An aspartate sits in a loop right beside a phenylalanine on thioredoxin domain-containing protein 17 from Rhabditomorpha, placing a negative charge next to an oily ring. The site around it includes a stretch of helix, parts of the strands and a loop carrying two consecutive lysines. This protein is the target, and the binder is a nanobody. Every structure here is computed, and every change in binding is a prediction rather than a measurement.

The target sequence: MREVIVEGYDAIRKELTSLSGQVFVLFTGSKVDGKSWCPDCVAAEPVIDSILHGNEGKSLDATFVTCYVGAREYWKDPACPFRTDKDFKLTCVPTLIEVGKKHKRLLDSQAKNASLVKDFFFEDN

The starting nanobody: QLQLVESGGGLVQAGGSMRLSCAASRNIDDYLVGWHRQAPGKQRELVAKIYGYLINYADSVKGRFTISRDNTKNTVYLQMNSLKVEDTAVYYCAASEGFFGDPYWGQGTQVTVSS

Computed backbone of the complex, before any changes:
């Protein structure tokens, strides 16, 4: 997969407008000095990275977008646009979504499960 | 159900202009709308997208094509200027509820650019 990194709400909207084909988005807590404030995001990262950079992940003709949602205080605000925008309607991080498949999401602890992440990338639905 | 109907295709000489229309069966003001095309023997490619104030074009059409919408007519347009033979394709309109919504597709309209 091609990999793209964006930070913040405006950046992900612009990026999604320019992308085509199969697209996956991971919404995750932003990092300060290389460290995420989100424990579940930290736990999910090695699982997702291992699958993404494995043979099947490398060969998939798709785009994987990492979207950093911002600092902890920004994310925890109920008015956070990632939470309030009806396109996103995020309830947690990490959240993995496929573009164009409204109900295809992996939430929180699901993103730590290698079998669920593999099925998410490699099974049609 | 949202239905999309493309129109305005046909035969045009290279260097000419043409406007495609995508008419929707209901209000699409809050929809992400895109034009795609598929040339013979090629994969379908994105041409242009519009979602609110956000607009994007494929590099191959920048400066020649303009996407716009008329919300009073539930219609999205693709104005194509300075047409080239390589613009020959079936053009499809697609619309979705935001970035993650399932897309609805039109049937396509043929554009043929002759030298």
């Amino acid at each position: 997969m091609r990999e793209v990194i964006v930070e913040g709400y405006d950046a992900i909207r612009k990026e999604l407008t320019s992308l085509s084909g199969q697209v996956f988005v991971l919404f995750t807590g932003s990092k300060v000095d290389g460290k995420s404030w989100c424990p579940d995001c930290v736990a999910a990262e090695p699982v997702i990275d291992s699958i993404l950079h494995g043979n099947e992940g490398k060969s998939l003709d798709a785009t994987f977008v990492t979207c950093y949602v911002g600092a902890r205080e920004y994310w925890k605000d109920p008015a956070c646009p990632f939470r309030t925008d009806k396109d996103f309607k995020l309830t947690c991080v990490p959240t993995l979504i496929e573009v164009g498949k409204k109900h295809k999401r992996l939430l929180d602890s699901q993103a730590k499960n290698a079998s669920l992440v593999k099925d998410f990338f490699f099974e049609d639905n | 159900q949202l239905q999309l109907v493309e129109s305005g295709g046909g035969l045009v000489q290279a260097g000419g202009s043409m406007r495609l229309s995508c008419a929707a069966s209901r209000n699409i003001d809050d929809y992400l709308v895109g034009w795609h095309r598929q040339a013979p023997g090629k994969q379908r490619e994105l041409v242009a997208k519009i979602y609110g104030y956000l607009i994007n074009y494929a590099d191959s059409v920048k400066g020649r094509f303009t996407i716009s919408r008329d919300n009073t007519k539930n219609t999205v347009y693709l104005q194509m200027n300075s047409l080239k033979v390589e613009d020959t394709a079936v053009y499809y309109c697609a619309a979705s509820e935001g970035f993650f919504g399932d897309p609805y597709w039109g049937q396509g309209t043929q554009v043929t650019v002759s030298s």

Residues are numbered sequentially along each chain, not by an antibody scheme. In the starting model, the binder's CDR2 loop lies along the target helix: K49 hydrogen bonds to the backbone of target L16 and L19, L54 rests on R13 and T17, and N56 meets T17 and S18. Binder Y51, also in CDR2, hydrogen bonds to the loop aspartate, D87.

In CDR3, binder F99 lies against target R13, L16 and T17. Binder F100 nestles among target L16, F27, F88, I97 and V99, while its backbone pairs with that of target K101 and K102. All mutations are in the binder, and each mutant is compared with the baseline, meaning the best design so far.

What happens with Y51F/F100Y, which takes a hydroxyl off one ring and puts one on another? Predicted affinity is much lower, and the mutant has no reliable placement on the target. Phenylalanine at 51 cannot make tyrosine's hydrogen bond to target D87, and tyrosine at 100 brings a polar group toward a hydrophobic patch. Either could be responsible. The starting design remains the baseline.

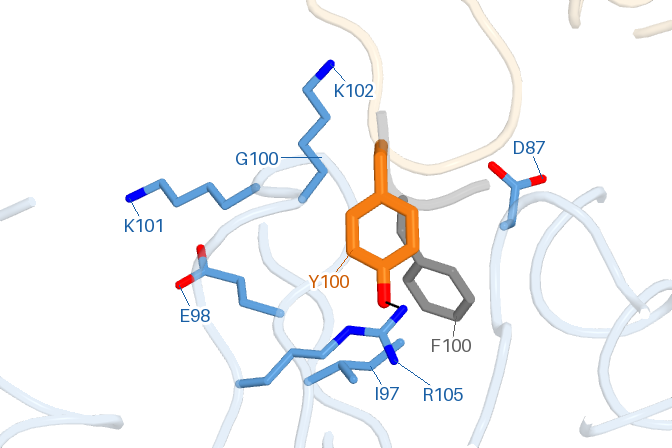
F100Y is shown near target D87, I97 and K102, with the old side chain gray, the new one orange and the target's residues blue. Each close-up shows one of several predicted models, with close polar atoms joined by dashes; the text counts only contacts that most of the models share.

How does CDR3 respond to G101R, a long, charged side chain where there was none? The predicted effect is positive, and this mutant becomes the baseline. The glycine only grazes target G100 and K102, whereas arginine lies against K102 despite their like charges. Elsewhere, binder F99 and F100 gain backbone hydrogen bonds to target D87, and binder L54 reaches target K14. Binder Y51 lets go of D87, and F100 loses its backbone bond with target K101. The new contacts may outweigh both these losses and the repulsion.

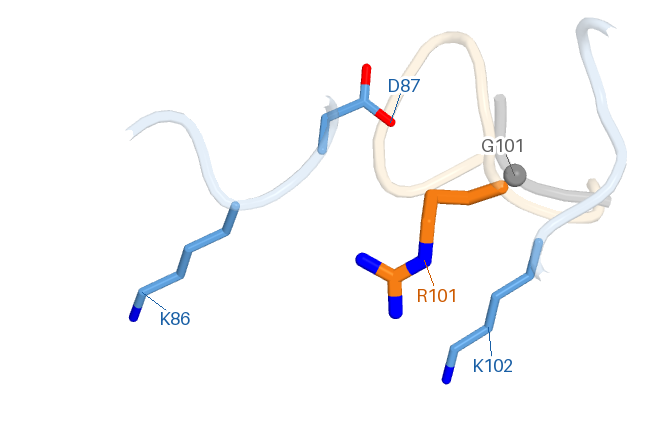
G101R appears with target K86, D87 and K102.

Does G98N, at another CDR3 glycine, behave the same way? No: the predicted effect is strongly negative, with no dependable model of the complex. The glycine hardly meets target D87, so lost contacts do not explain the result. The loop may need glycine's backbone freedom here, or may have no room for a side chain.

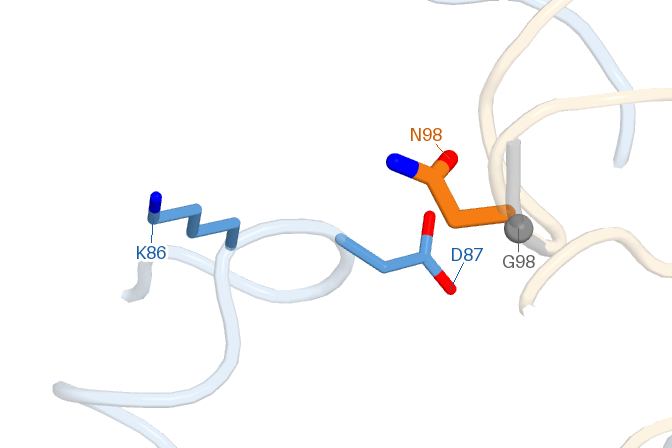
G98N is overlaid on the baseline pose beside target K86 and D87.

What does a negative charge in CDR2, L54D, do? Predicted affinity is lower. Leucine spans target R13, K14 and T17, while aspartate keeps only T17, although binder K49 gains a hydrogen bond to the T17 backbone. An acid might seem a natural partner for arginine and lysine, but no salt bridge appears. Those side chains also have long hydrocarbon stems, which are probably what leucine uses.

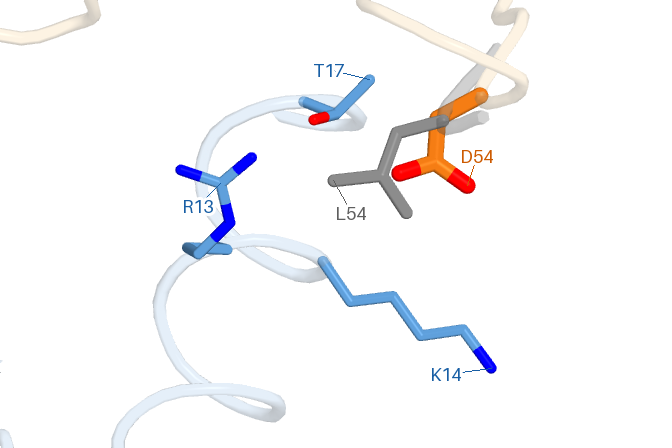
L54D faces target R13, K14 and T17.

What if two aromatic residues shrink together, in Y53S/F99L? Predicted affinity falls steeply, and the binding arrangement becomes uncertain. Y53 in CDR2 only brushes target R13, whereas binder F99 covers target R13, L16 and T17 and makes backbone hydrogen bonds to target D87 and G100. Position 99 has more to lose, but this pair cannot separate the two mutations.

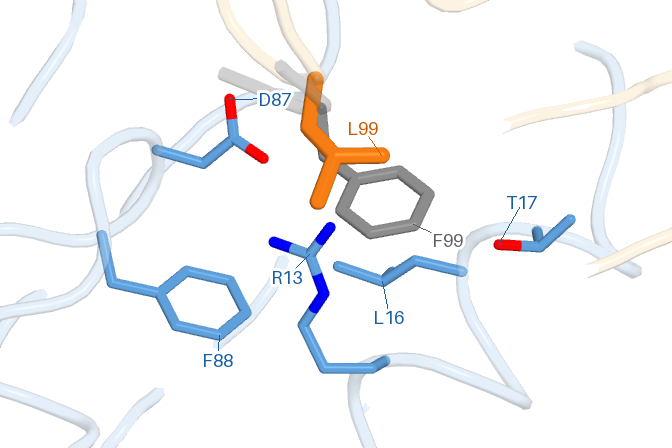
F99L is drawn among target R13, L16, T17, D87 and F88.

How does L54N fare, with aspartate's shape but no charge? Its predicted effect is strongly negative. Asparagine also retains only target T17, giving up R13 and K14, and binder N56 loses its contact with T17. Since a neutral residue suffers too, charge alone is an unlikely explanation at 54. The shared problem seems to be a polar group replacing a nonpolar surface.

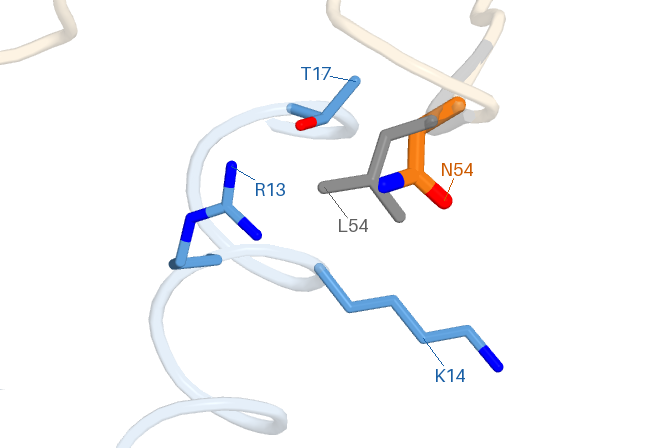
L54N sits beside target R13, K14 and T17.

What follows from F100D, which trades a CDR3 ring for a small acid? Predicted affinity is far lower, and no trustworthy complex emerges. In the baseline, the ring touches target L16, V25, F27, D87, F88, I97 and V99. Aspartate would have to shed water to enter these mostly oily surroundings, and would approach the like charge of D87. Both are plausible costs.

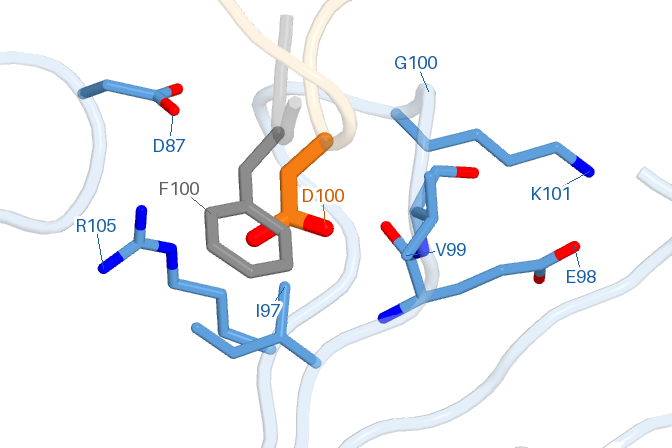
F100D is superimposed on the baseline pose near target D87, I97 and V99.

What about K49T/D102P, which removes a charge from both CDR2 and CDR3? Predicted affinity is higher, and both mutations join G101R in the baseline. Lysine's hydrogen bonds to the backbone of target L16 and L19 give way to threonine's bond to the backbone of T17, a residue it also rests against. At binder 102, proline leans on target K102 where aspartate bonded to its backbone.

Binder Y51 also recovers its hydrogen bond and packing with target D87, and framework L46 meets target S18. Against that, binder L54 slips off target K14, and binder F100 loses target V25 and its backbone bond to D87. The shorter threonine may let CDR2 settle differently, and proline may stiffen CDR3, but the gain belongs to the pair.

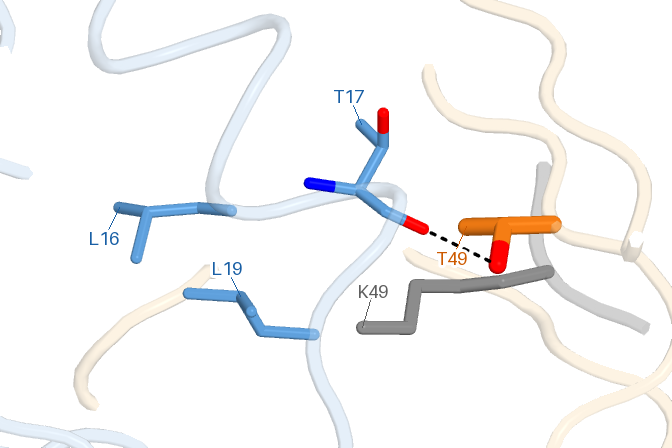
K49T is shown with target L16, T17 and L19.

What does F100Y do on its own? The predicted effect is large and negative, leaving the nanobody without a well-defined position. The phenylalanine it replaces sits among target L16, F27, D87, F88, I97 and V99, where an added hydroxyl may lack room or a bonding partner. This mutation could therefore account for the Y51F/F100Y result, although the baseline has changed and the effect of Y51F alone is unknown.

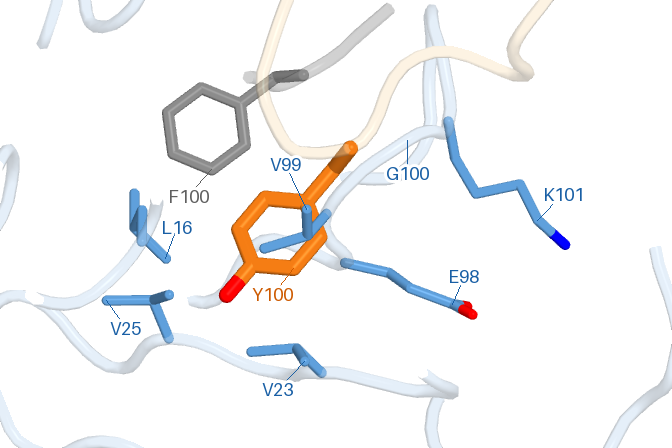
F100Y is laid onto the baseline pose near target L16, V23, V25 and V99.

And F100M, which puts a flexible, sulfur-containing chain in the same place? Predicted affinity rises, and methionine is carried forward. It gives up the ring's contacts with target L16, F27, F88 and V99, keeps D87 and I97, and adds K102. Its backbone also pairs with that of target K101 and K102.

Farther away, binder D30 in CDR1 gains a salt bridge and a backbone hydrogen bond with target K86, which binder Y51 now touches too, while binder P102 leaves target K102. A pliable nonpolar chain may let the nanobody seat itself so that these polar bonds form, repaying the lost hydrophobic contact.

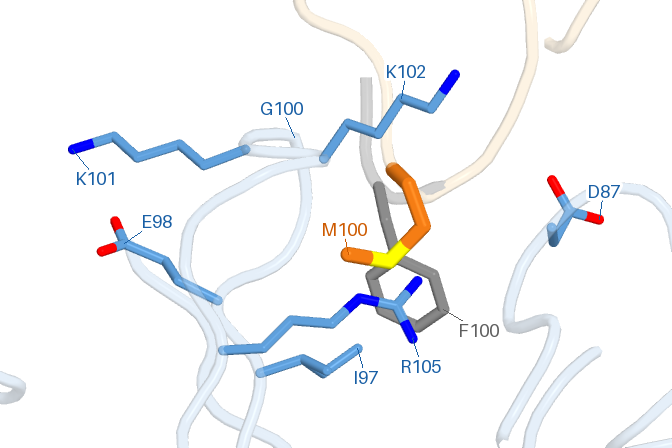
F100M appears with target D87, I97, K101 and K102.

Can the neighboring ring also be exchanged for a nonpolar chain, through F99L alone? Here predicted affinity is much lower. Leucine keeps the backbone hydrogen bonds and the contacts with target L16, D87 and F88, but no longer reaches R13 or T17. Binder T49 and L54 also lose their packing against T17, and binder Y51 shifts its packing from D87 to T17. The broad ring seems to bridge the target's helix and loop in a way leucine cannot.

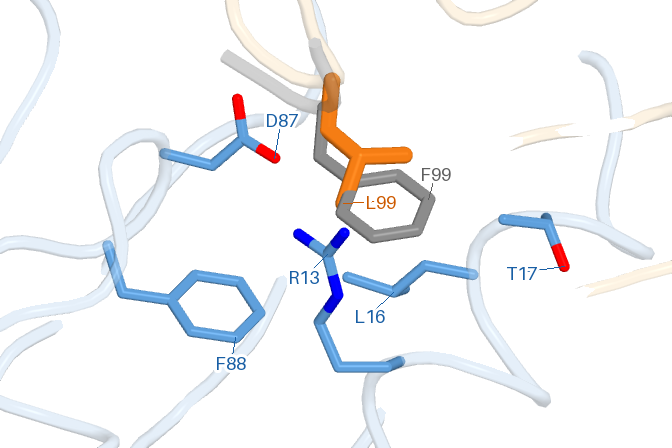
F99L is seen against target R13, L16, T17, D87 and F88.

What happens when P102D restores the original residue at this CDR3 position? The predicted effect is negative, so proline stays. Proline makes only glancing contact with target G100, whereas aspartate forms a backbone-to-backbone hydrogen bond with it, so the contacts do not explain the loss. Proline's restricted backbone may hold the loop in a useful shape, which hints that it contributed to the K49T/D102P gain.

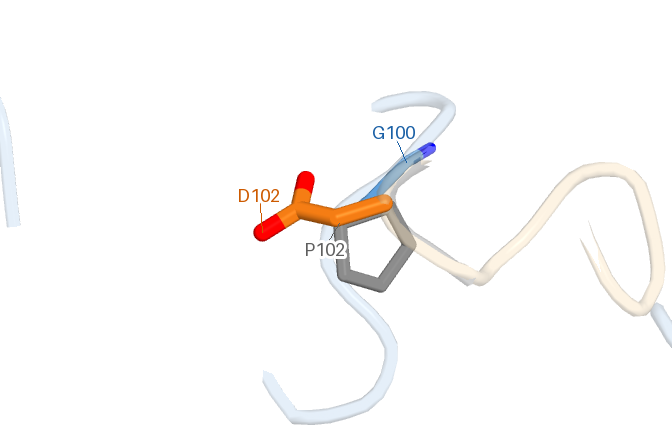
P102D is drawn next to target G100.

Does L54D act differently now that the baseline has changed? The predicted effect is again negative, this time strongly, and the mutant cannot be placed with confidence. Leucine in this baseline once more lies across target R13, K14 and T17. Losing that nonpolar cover is the likely cost, though the contacts do not show why the penalty is larger here.

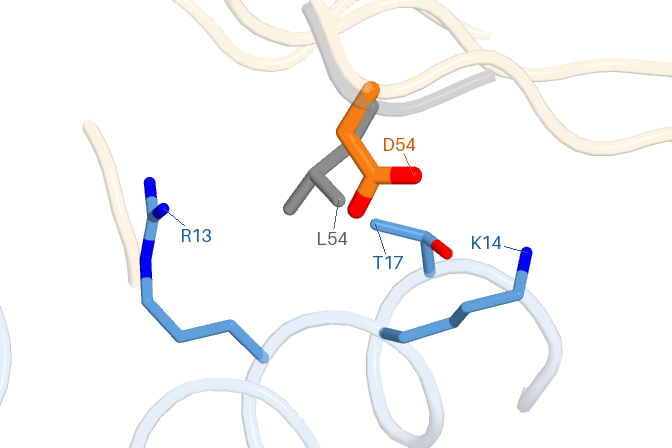
L54D is overlaid on the baseline pose by target R13, K14 and T17.

What if L54G removes that side chain altogether? Predicted affinity drops sharply, with no convincing bound arrangement. Glycine offers nothing to replace leucine against target R13, K14 and T17, and may also loosen CDR2. Avoiding a polar side chain is apparently not enough, and the position seems to need some hydrophobic bulk.

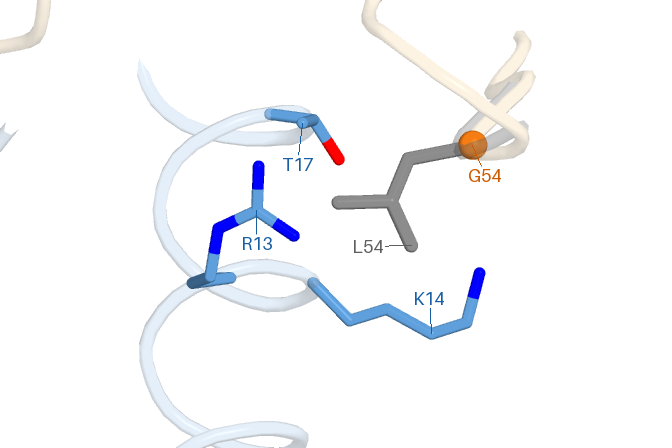
L54G is set onto the baseline pose with target R13, K14 and T17.

How does a second CDR3 proline, from M100P, affect the design? The predicted effect is strongly negative, and the model settles on no reliable complex. Methionine touches target D87, I97 and K102 while its backbone pairs with target K101 and K102. Proline is nonpolar too, but it has little reach, lacks a backbone NH and constrains the chain, so it probably disrupts that pairing.

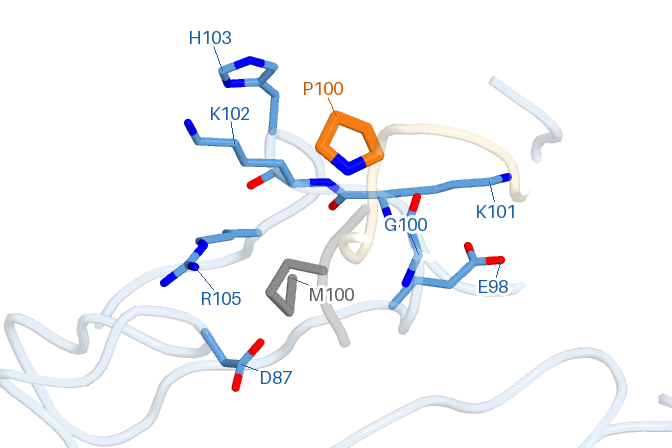
M100P is superimposed on the baseline pose near target D87, K101 and K102.

What comes of Y51L/G98R, a smaller residue in CDR2 with a larger one in CDR3? Predicted affinity is far lower, and the nanobody's placement is uncertain. Binder Y51 rests on target K86 and D87 and hydrogen bonds to D87, a bond leucine's side chain cannot make. Arginine replaces a glycine that just skims D87 and that did not tolerate asparagine. Either mutation, or both, could cause the loss.

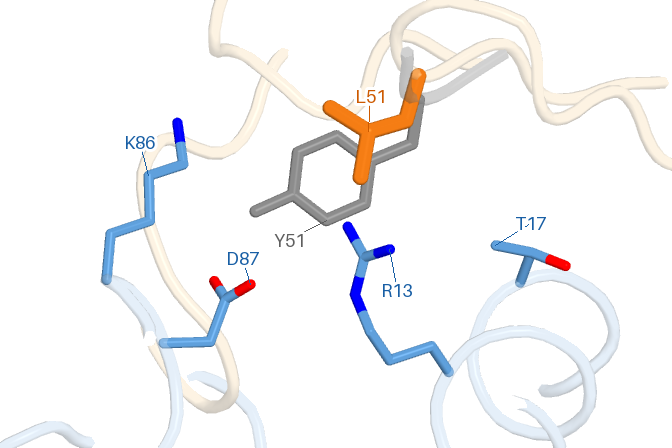
Y51L is laid onto the baseline pose among target R13, T17, K86 and D87.

What if one position gains a ring as another loses one, in L54Y/F99M? The predicted effect is heavily negative, with no dependable structure to inspect. Binder L54 and F99 both lie on target R13 and T17, so the pair alters the same stretch of interface twice. Tyrosine may be too bulky and methionine too narrow, but their effects cannot be told apart.

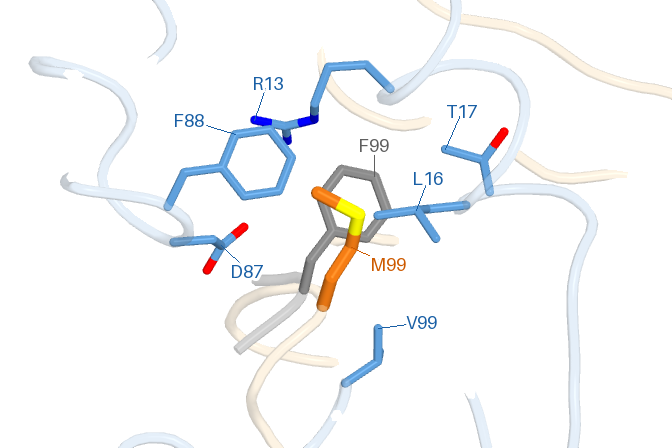
F99M is shown with target R13, L16, T17, D87 and F88.

How does a small polar residue do there, in F99S? Predicted affinity is much lower, and no credible binding mode results. Serine could in principle keep the backbone bonds to target D87 and G100. It is far too small, however, to stretch from R13, L16 and T17 on the helix to D87 and F88 in the loop, and probably leaves a gap.

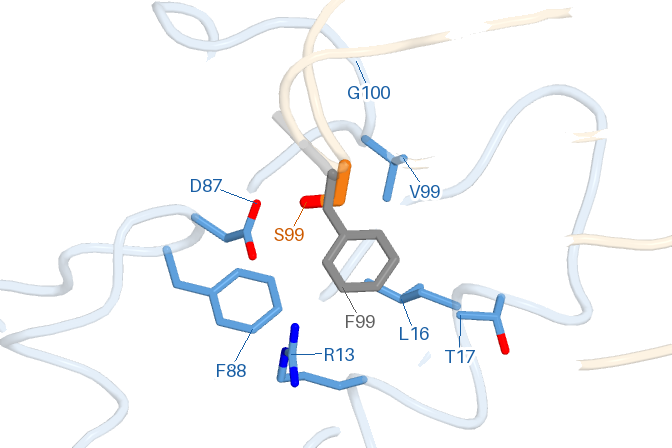
F99S is overlaid on the baseline pose amid target R13, L16, T17, D87 and F88.

And F99I, which offers a branched hydrocarbon instead? The predicted effect is again large and negative, without a reliable model of the complex. Isoleucine is hydrophobic, but it is shorter than phenylalanine and branches next to the backbone. Taken with leucine and serine, it suggests that spanning target R13, T17 and F88 depends on the ring's length and flat face.

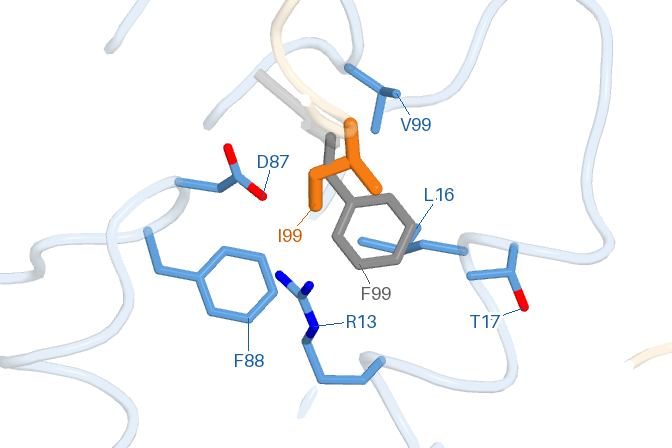
F99I appears among target R13, L16, T17, D87 and F88.

The best design overall is K49T/F100M/G101R/D102P. Its predicted affinity is much higher than that of the starting nanobody, and its interface is modelled with confidence.

Its sequence: QLQLVESGGGLVQAGGSMRLSCAASRNIDDYLVGWHRQAPGKQRELVATIYGYLINYADSVKGRFTISRDNTKNTVYLQMNSLKVEDTAVYYCAASEGFMRPPYWGQGTQVTVSS

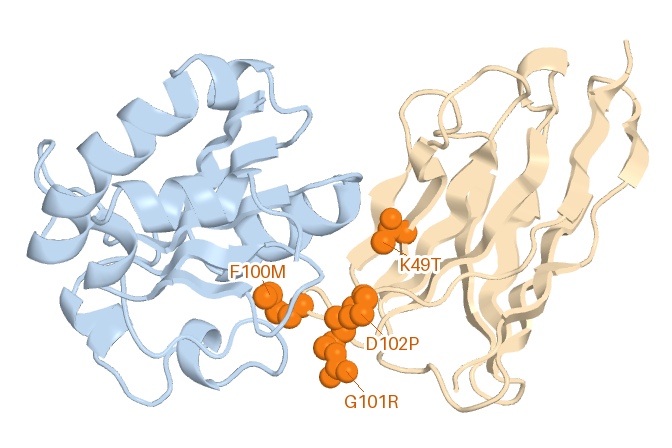
The whole final complex shows the target in pale blue and the binder in pale orange, with side chains that differ from the start as orange spheres.

The predictions favor a binder that covers the target helix with nonpolar side chains and hydrogen bonds to the adjacent loops. At binder 99 they prefer phenylalanine, linking target R13, L16 and T17 to D87 and F88. At binder 54 they prefer leucine, lying across target R13, K14 and T17. Binder 100 does best with a flexible hydrophobic residue, methionine, whose backbone can pair with target K101 and K102.

Around this core, the favored binder keeps Y51 bonded to target D87, D30 paired with target K86, and glycine at 98. It has arginine at 101 against target K102, and proline at 102 together with threonine at 49, which bonds to the backbone of target T17.

The predictions disfavor smaller, nonaromatic residues at binder 99, short polar residues or glycine at 54, and tyrosine, aspartate or proline at 100. They also argue against replacing the glycine at 98. Although this site is rich in lysine and arginine, the modelled preferences follow shape and nonpolar contact more closely than simple charge matching.